Substitutions in a minibinder against a bacilliredoxin

The target is a bacterial BrxA/BrxB family bacilliredoxin: MKNMIENGSSVIMVNSVCGCAAANARPGVISSLNNEKTPNNLFTVFAGVDREATDSARELMFPFPPSSPCIALFKDGELVHMLERHHIEGRDASLISENLKQAYDEFC

The starting minibinder is: NMEVIKEEKLGEEGNLVAYLRVERDKEDKEYYVYSVQFYRKGKKKPIEELILEGKFDPKEAEKFLRKEAKKSFEILLAIQ

In silico complex, binder last:
């Protein structure tokens, strides 16, 4: 996964398949792409099902602790913006989307 | 050291198309990468890629990704 985000801007979404906390993350992230500035890539991995891809993504998110769901923005392999579970849970998809669009405007 | 085993069109509606791709490690024949890419027609890079990698049972891994791909497909259609 490190090679996939090494160049350009990338979002990695760690999706929680067993919780309703993830229900708004996915539409929030996808709708955030309706913006003038956007990341080059969006990758979705599945916590609780796929240990390999999830562990790889979480290593790139050091020093943040493991979180699912979470949404991480990278620029040229560097983590520049992070939404952890407590930033996502209980939020409307539109609030998640607007948070991400502001990050895209700053870093993309 | 991945080789493509399978590439299958999962669906198409309007300007949106989704493909399932299965890759296998050339050295570890039990290690696979399953992915689904979503494209808008006429664009060279995907909008989203779903990724599942490891030593899953192939039938169960594809079943899981097809289910998750339907969820993404519906959301992507709604914001189109």
């Amino acid at each position: 996964m490190k090679n996939m985000i090494e160049n350009g801007s990338s979002v990695i979404m760690v999706n929680s398949v067993c919780g309703c906390a993830a229900a708004n993350a996915r539409p929030g992230v996808i709708s955030s792409l309706n913006n003038e500035k956007t990341p080059n890539n969006l990758f979705t991995v599945f916590a609780g099902v796929d240990r390999e891809a999830t562990d790889s993504a979480r290593e790139l998110m050091f020093p943040f602790p493991p979180s699912s769901p979470c949404i991480a923005l990278f620029k040229d392999g560097e983590l520049v913006h992070m939404l952890e579970r407590h930033h996502i849970e209980g939020r409307d998809a539109s609030l998640i989307s607007e948070n991400l669009k502001q990050a895209y405007d700053e870093f993309c | 050291n991945m080789e493509v085993i399978k590439e299958e069109k999962l669906g198409e509606e309007g300007n949106l198309v989704a493909y399932l791709r299965v890759e296998r490690d050339k050295e570890d024949k039990e290690y696979y990468v399953y992915s689904v890419q979503f494209y808008r027609k006429g664009k060279k890079k995907p909008i989203e890629e779903l990724i599942l990698e490891g030593k899953f049972d192939p039938k169960e891994a594809e079943k899981f990704l097809r289910k998750e791909a339907k969820k993404s497909f519906e959301i992507l259609l709604a914001i189109q």

Every structure here, and every gain, loss or tie in binding, is computed rather than measured.

Carrying Glu49 to Lys and Ile75 to Thr, the binder is predicted to attach less firmly than the starting design. Strand position 49 keeps its backbone hydrogen bonds to target Leu42 and Thr44. On the binder's helix, the smaller Thr75 no longer reaches target Pro27, and binder Glu68 loses a backbone hydrogen bond with target Arg26. The starting design remains the running best.

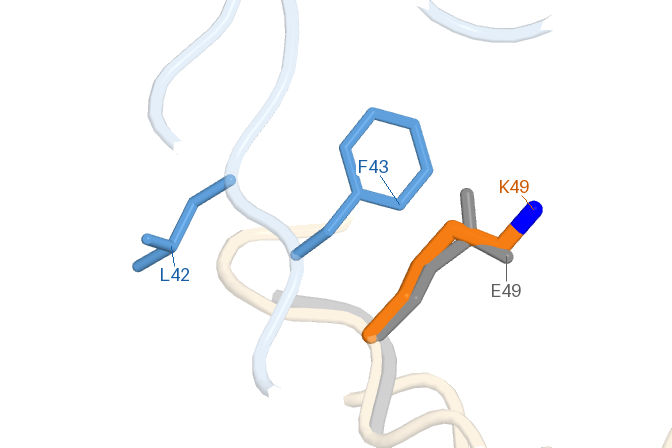
Glu49 to Lys near target Leu42 and Phe43, with the old side chain gray, the new one orange and target residues blue. Throughout, dashed lines are the polar contacts of just the one model drawn; the text follows the consensus of the predictions, so the two can differ.

With Glu49 to Arg, Lys71 to Glu and Ala78 to Pro, the predicted hold loosens. Their own contacts hardly change. Binder Glu48 gains a salt bridge to target Arg26, but binder Ile51 leaves target Met4 and Glu68 again loses its backbone bond. Proline may unsettle the helix, though its effect is not isolated.

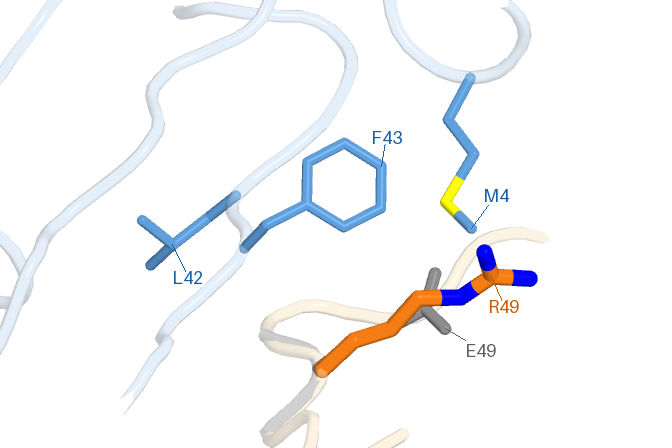
Glu49 to Arg beside target Met4, Leu42 and Phe43.

With Glu48 to Arg and Leu50 to Val installed, the candidate is expected to prove a far inferior binder. It cannot be placed reliably on the target. Possibly Arg48 is repelled by target Arg26, while valine is too short to replace leucine against target Thr44 and Phe46.

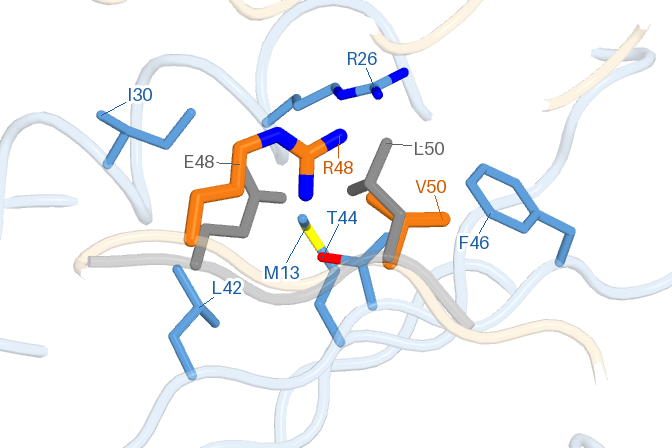
Glu48 to Arg and Leu50 to Val, overlaid on the earlier pose near target Arg26, Leu42, Thr44 and Phe46.

Carrying Glu49 to Gln and Glu53 to Met, the binder is predicted to attach more firmly. Gln49 preserves the strand pairing. In the loop, Met53 keeps the backbone bond to target Asp50 and adds contact with target Met1 and Glu52, the latter now hydrogen bonded to binder Tyr31. Shedding negative charge beside this acidic patch may help. This becomes the running best.

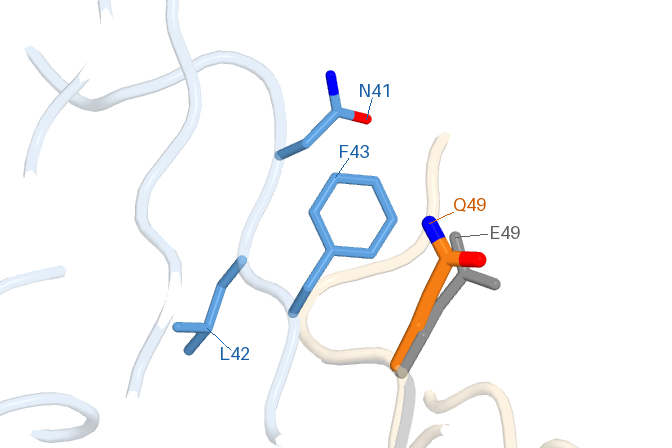
Glu49 to Gln beside target Asn41, Leu42 and Phe43.

With Lys71 to Ile and Ser72 to Asp, the modelled hold loosens sharply. Locally things look attractive: Ile71 removes a positive charge near target Arg26, and Asp72 replaces a hydrogen bond to that arginine with a salt bridge. However, the whole binder shifts, forming new polar contacts while pulling its Tyr31 off target Glu52 and its Glu48 off target Leu42.

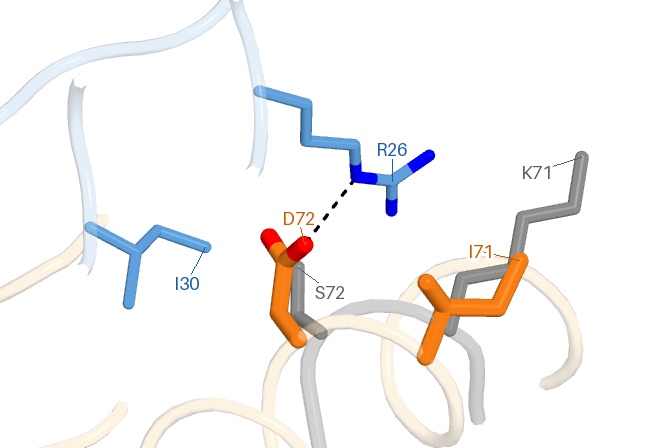
Lys71 to Ile and Ser72 to Asp near target Arg26 and Ile30.

With Met53 to Lys installed, the candidate is expected to be a roughly equivalent binder. Contact with target Met1 and Glu52 goes, but the backbone bond stays, and binder Leu65 and Lys71 settle against target Phe46 and Arg26, respectively. Methionine's extra packing thus seems dispensable, although the running best keeps it.

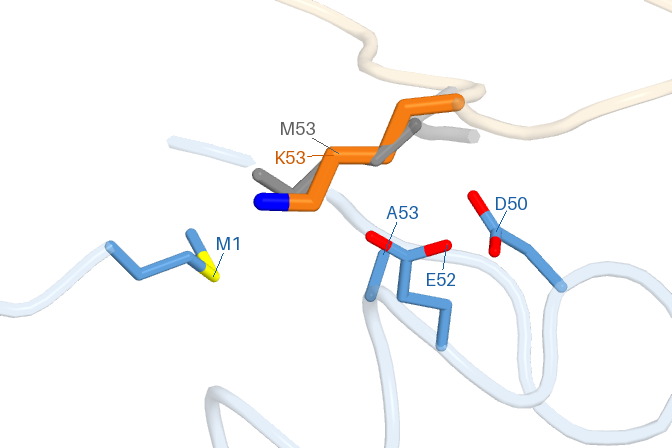
Met53 to Lys among target Met1, Asp50, Glu52 and Ala53.

Carrying Glu48 to Val and Phe64 to Leu, the binder is predicted to attach much less firmly. Val48 cannot make glutamate's hydrogen bond to target Thr44 and meets target Leu33 instead of Leu42. On the helix, Leu64 keeps target Phe46 but loses Val49. The binder moves, suggesting that one or both original side chains help seat it.

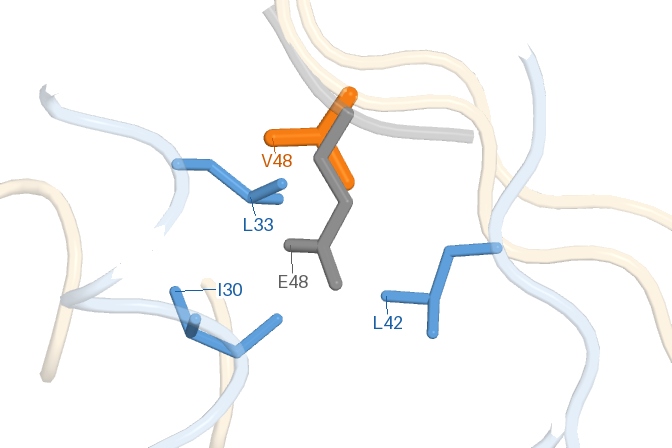
Glu48 to Val near target Ile30, Leu33 and Leu42, with the earlier binder overlaid on the new pose.

With Glu68 to Gln, the computed hold loosens. This helix position still hydrogen bonds to target Arg26 and rests against target Phe46, but its salt bridge is gone. Since the two side chains are nearly the same shape, the charge itself probably matters.

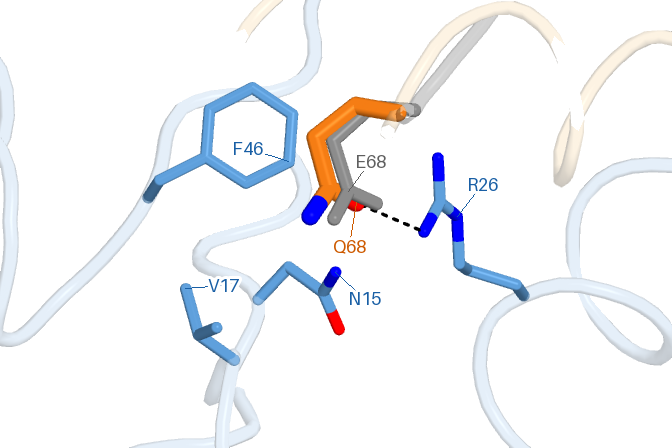
Glu68 to Gln among target Asn15, Val17, Arg26 and Phe46.

With Leu65 to Pro installed, the candidate is expected to be a much poorer binder. Leu65 only grazes target Phe46, yet no dependable binding arrangement emerges. Proline lacks the backbone hydrogen a helix needs, so it probably distorts the segment presenting binder Phe64 and Glu68.

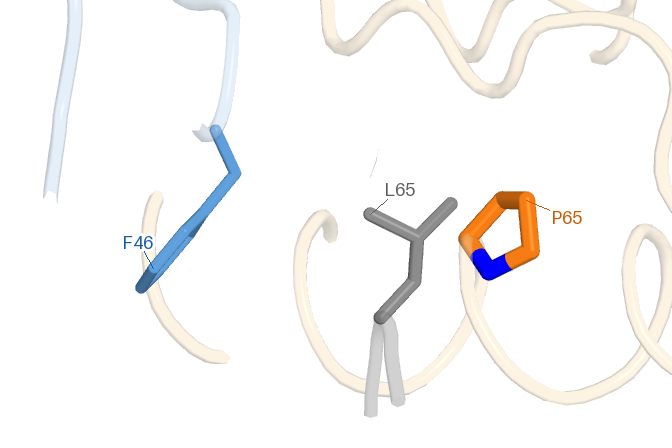
Leu65 to Pro beside target Phe46.

Carrying Glu48 to Met, Ile51 to Leu and Ser72 to Asp, the binder is predicted to attach more firmly. Met48 gives up the hydrogen bond to target Thr44 but spans the target's hydrophobic Ile30 and Leu42. Leu51 adds target Met4 to its contact with Phe43. Asp72 forms a salt bridge with target Arg26 and touches Ile30, so its earlier poor showing apparently depends on context. All three enter the running best.

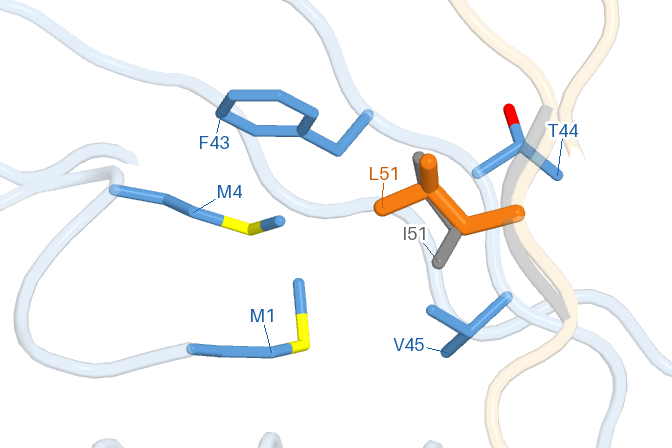
Ile51 to Leu near target Met4, Phe43 and Thr44.

With Gln49 to Val, Phe64 to Trp and Asp72 to Ser, the predicted hold loosens greatly. Val49 and Trp64 keep their predecessors' partners, but Ser72 surrenders the salt bridge and the contact with target Ile30, and binder Gly54 loses its backbone bond to target Asp50. Both the missing charge and tryptophan's bulk could contribute.

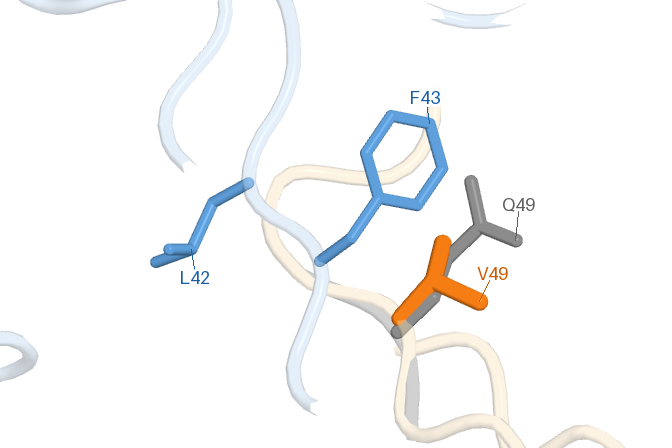
Gln49 to Val beside target Leu42 and Phe43.

With Tyr31 to Phe, Leu52 to Pro and Lys55 to Arg installed, the candidate is expected to prove far inferior. Its placement is uncertain. Binder Tyr31 and Lys55 merely brush target Glu52, whereas Leu52 lies against target Asp50 at the end of the pairing strand, making backbone disruption by proline the likeliest suspect.

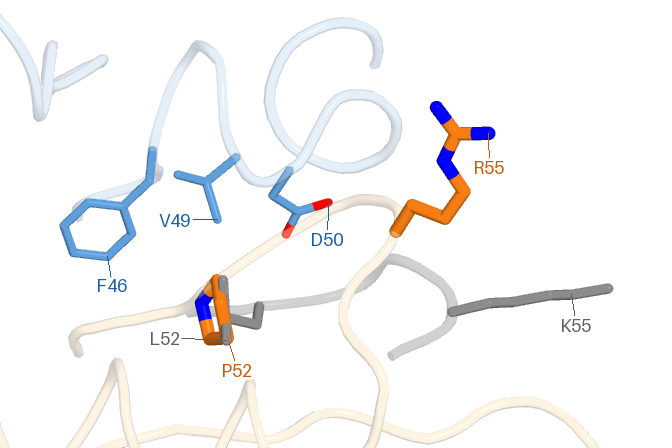
Leu52 to Pro and Lys55 to Arg, overlaid on the earlier pose near target Phe46, Val49 and Asp50.

Carrying Phe64 to Asp and Glu68 to Leu, the binder is predicted to attach far less firmly. There is no trustworthy complex to inspect, but the chemistry looks mismatched twice: a charge replaces the ring covering target Val17, Phe46 and Val49, and a hydrocarbon replaces an acid paired with target Arg26.

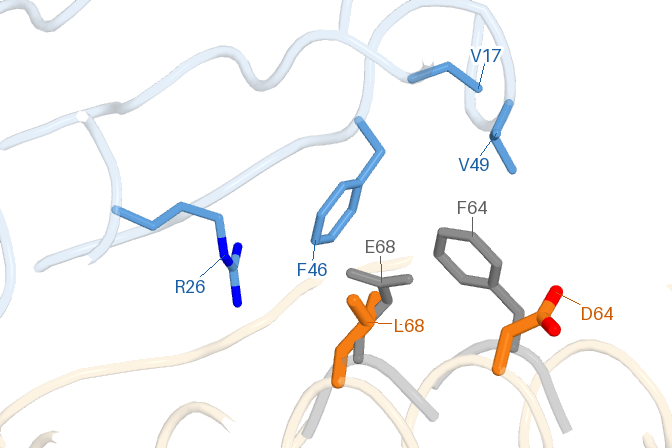
Phe64 to Asp and Glu68 to Leu near target Val17, Arg26, Phe46 and Val49.

With Leu52 to His and Ile75 to Tyr, the modelled hold loosens markedly. His52 adds a hydrogen bond to target Asp50 and contact with target Val49, and Tyr75 reaches target Arg26. Meanwhile, binder Gly54 and Phe56 lose their respective contacts with that same Asp50 and Val49. The additions may come at the expense of the loop's fit.

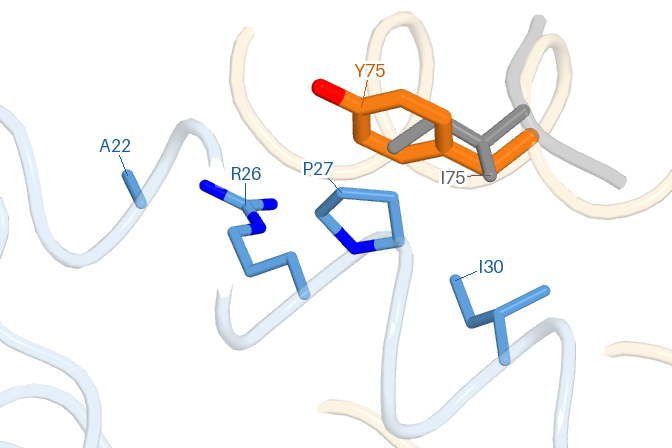
Ile75 to Tyr among target Ala22, Arg26, Pro27 and Ile30.

With Ile75 to Glu installed, the candidate is expected to bind about equally well. Glu75 loses target Pro27 but stays against Ile30, while binder Ile79 picks up target Leu33. The Pro27 contact appears optional. The running best retains Ile75.

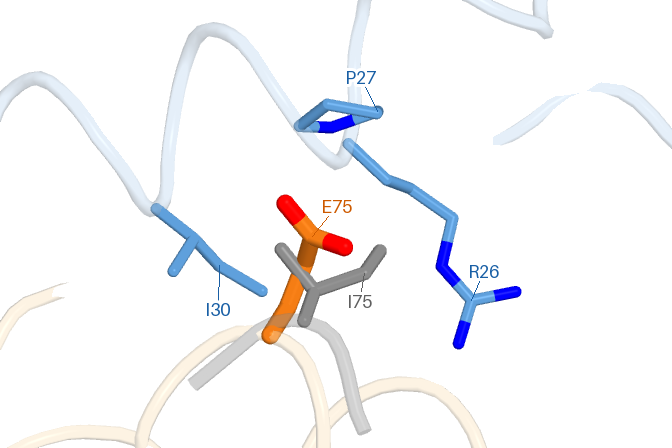
Ile75 to Glu near target Arg26, Pro27 and Ile30.

Carrying Leu51 to Tyr, the binder is predicted to attach less firmly. Packing against target Met4 and Phe43 persists, as does the backbone bond to Thr44, so the contacts do not explain the decline.

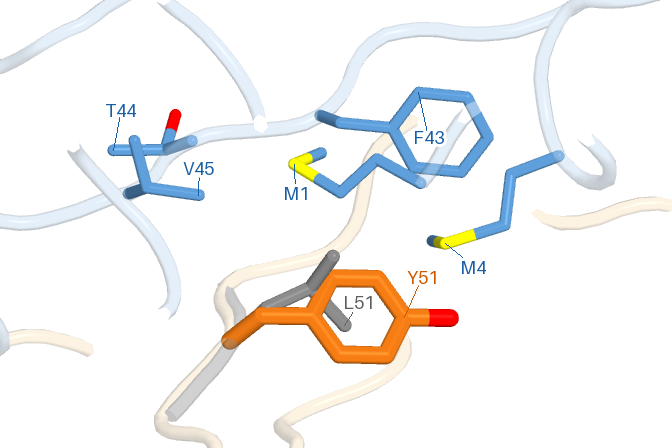
Leu51 to Tyr near target Met4, Phe43 and Thr44.

With Tyr31 to Arg, the computed hold tightens. From another of the binder's strands, tyrosine only skims target Glu52, whereas the long, positive arginine forms a salt bridge with it. That pairing probably explains the gain, and Arg31 joins the running best.

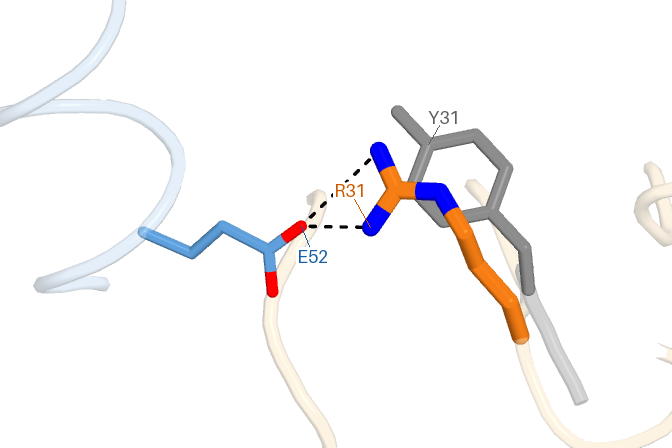
Tyr31 to Arg beside target Glu52.

With Leu50 to Glu and Phe64 to Tyr installed, the candidate is expected to prove a far inferior binder. Glu50 gains a salt bridge to target Arg26 and a hydrogen bond to Thr44, but both substituted positions lose target Phe46. The new polar bonds apparently cannot make up for uncovering that ring.

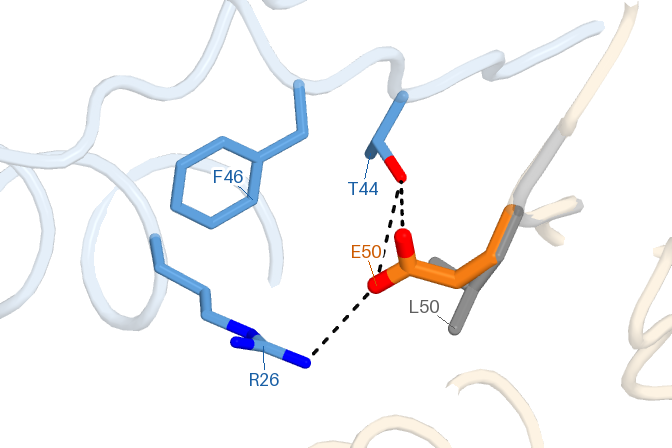
Leu50 to Glu among target Arg26, Thr44 and Phe46.

The overall best carries Arg31, Met48, Gln49, Leu51, Met53 and Asp72. It has a confidently modelled interface and is predicted to bind far better than the start. Its sequence is: NMEVIKEEKLGEEGNLVAYLRVERDKEDKERYVYSVQFYRKGKKKPIMQLLLMGKFDPKEAEKFLRKEAKKDFEILLAIQ

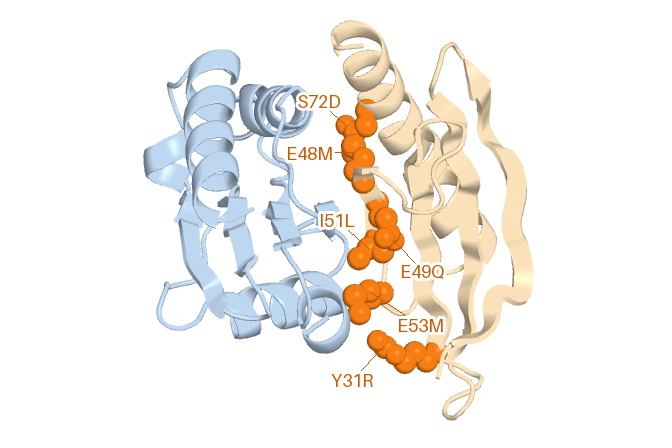
The final complex, with the target pale blue, the binder pale orange and side chains that differ from the start as orange spheres.

The predictions favor a binder whose strand pairs with target Leu42 and Thr44 through the backbone of positions 49 and 51. Around that pairing they favor hydrophobic side chains: Met48 against target Ile30 and Leu42, Leu51 against target Met4 and Phe43, and Leu50 and Phe64 over target Phe46. Binder Leu76 and Ile79 also cover target Ile30, while the loop at 53 to 56 fits against target Val49 and Asp50.

They also favor complementary charges, with acids at binder positions 68 and 72 for target Arg26, and arginine at 31 for target Glu52. Binder position 53 tolerates lysine, and 75 tolerates glutamate. The predictions argue against proline in the binding helix or strand, tyrosine at 51, charged replacements at 50 or 64, and new contacts that cost the binder its existing fit.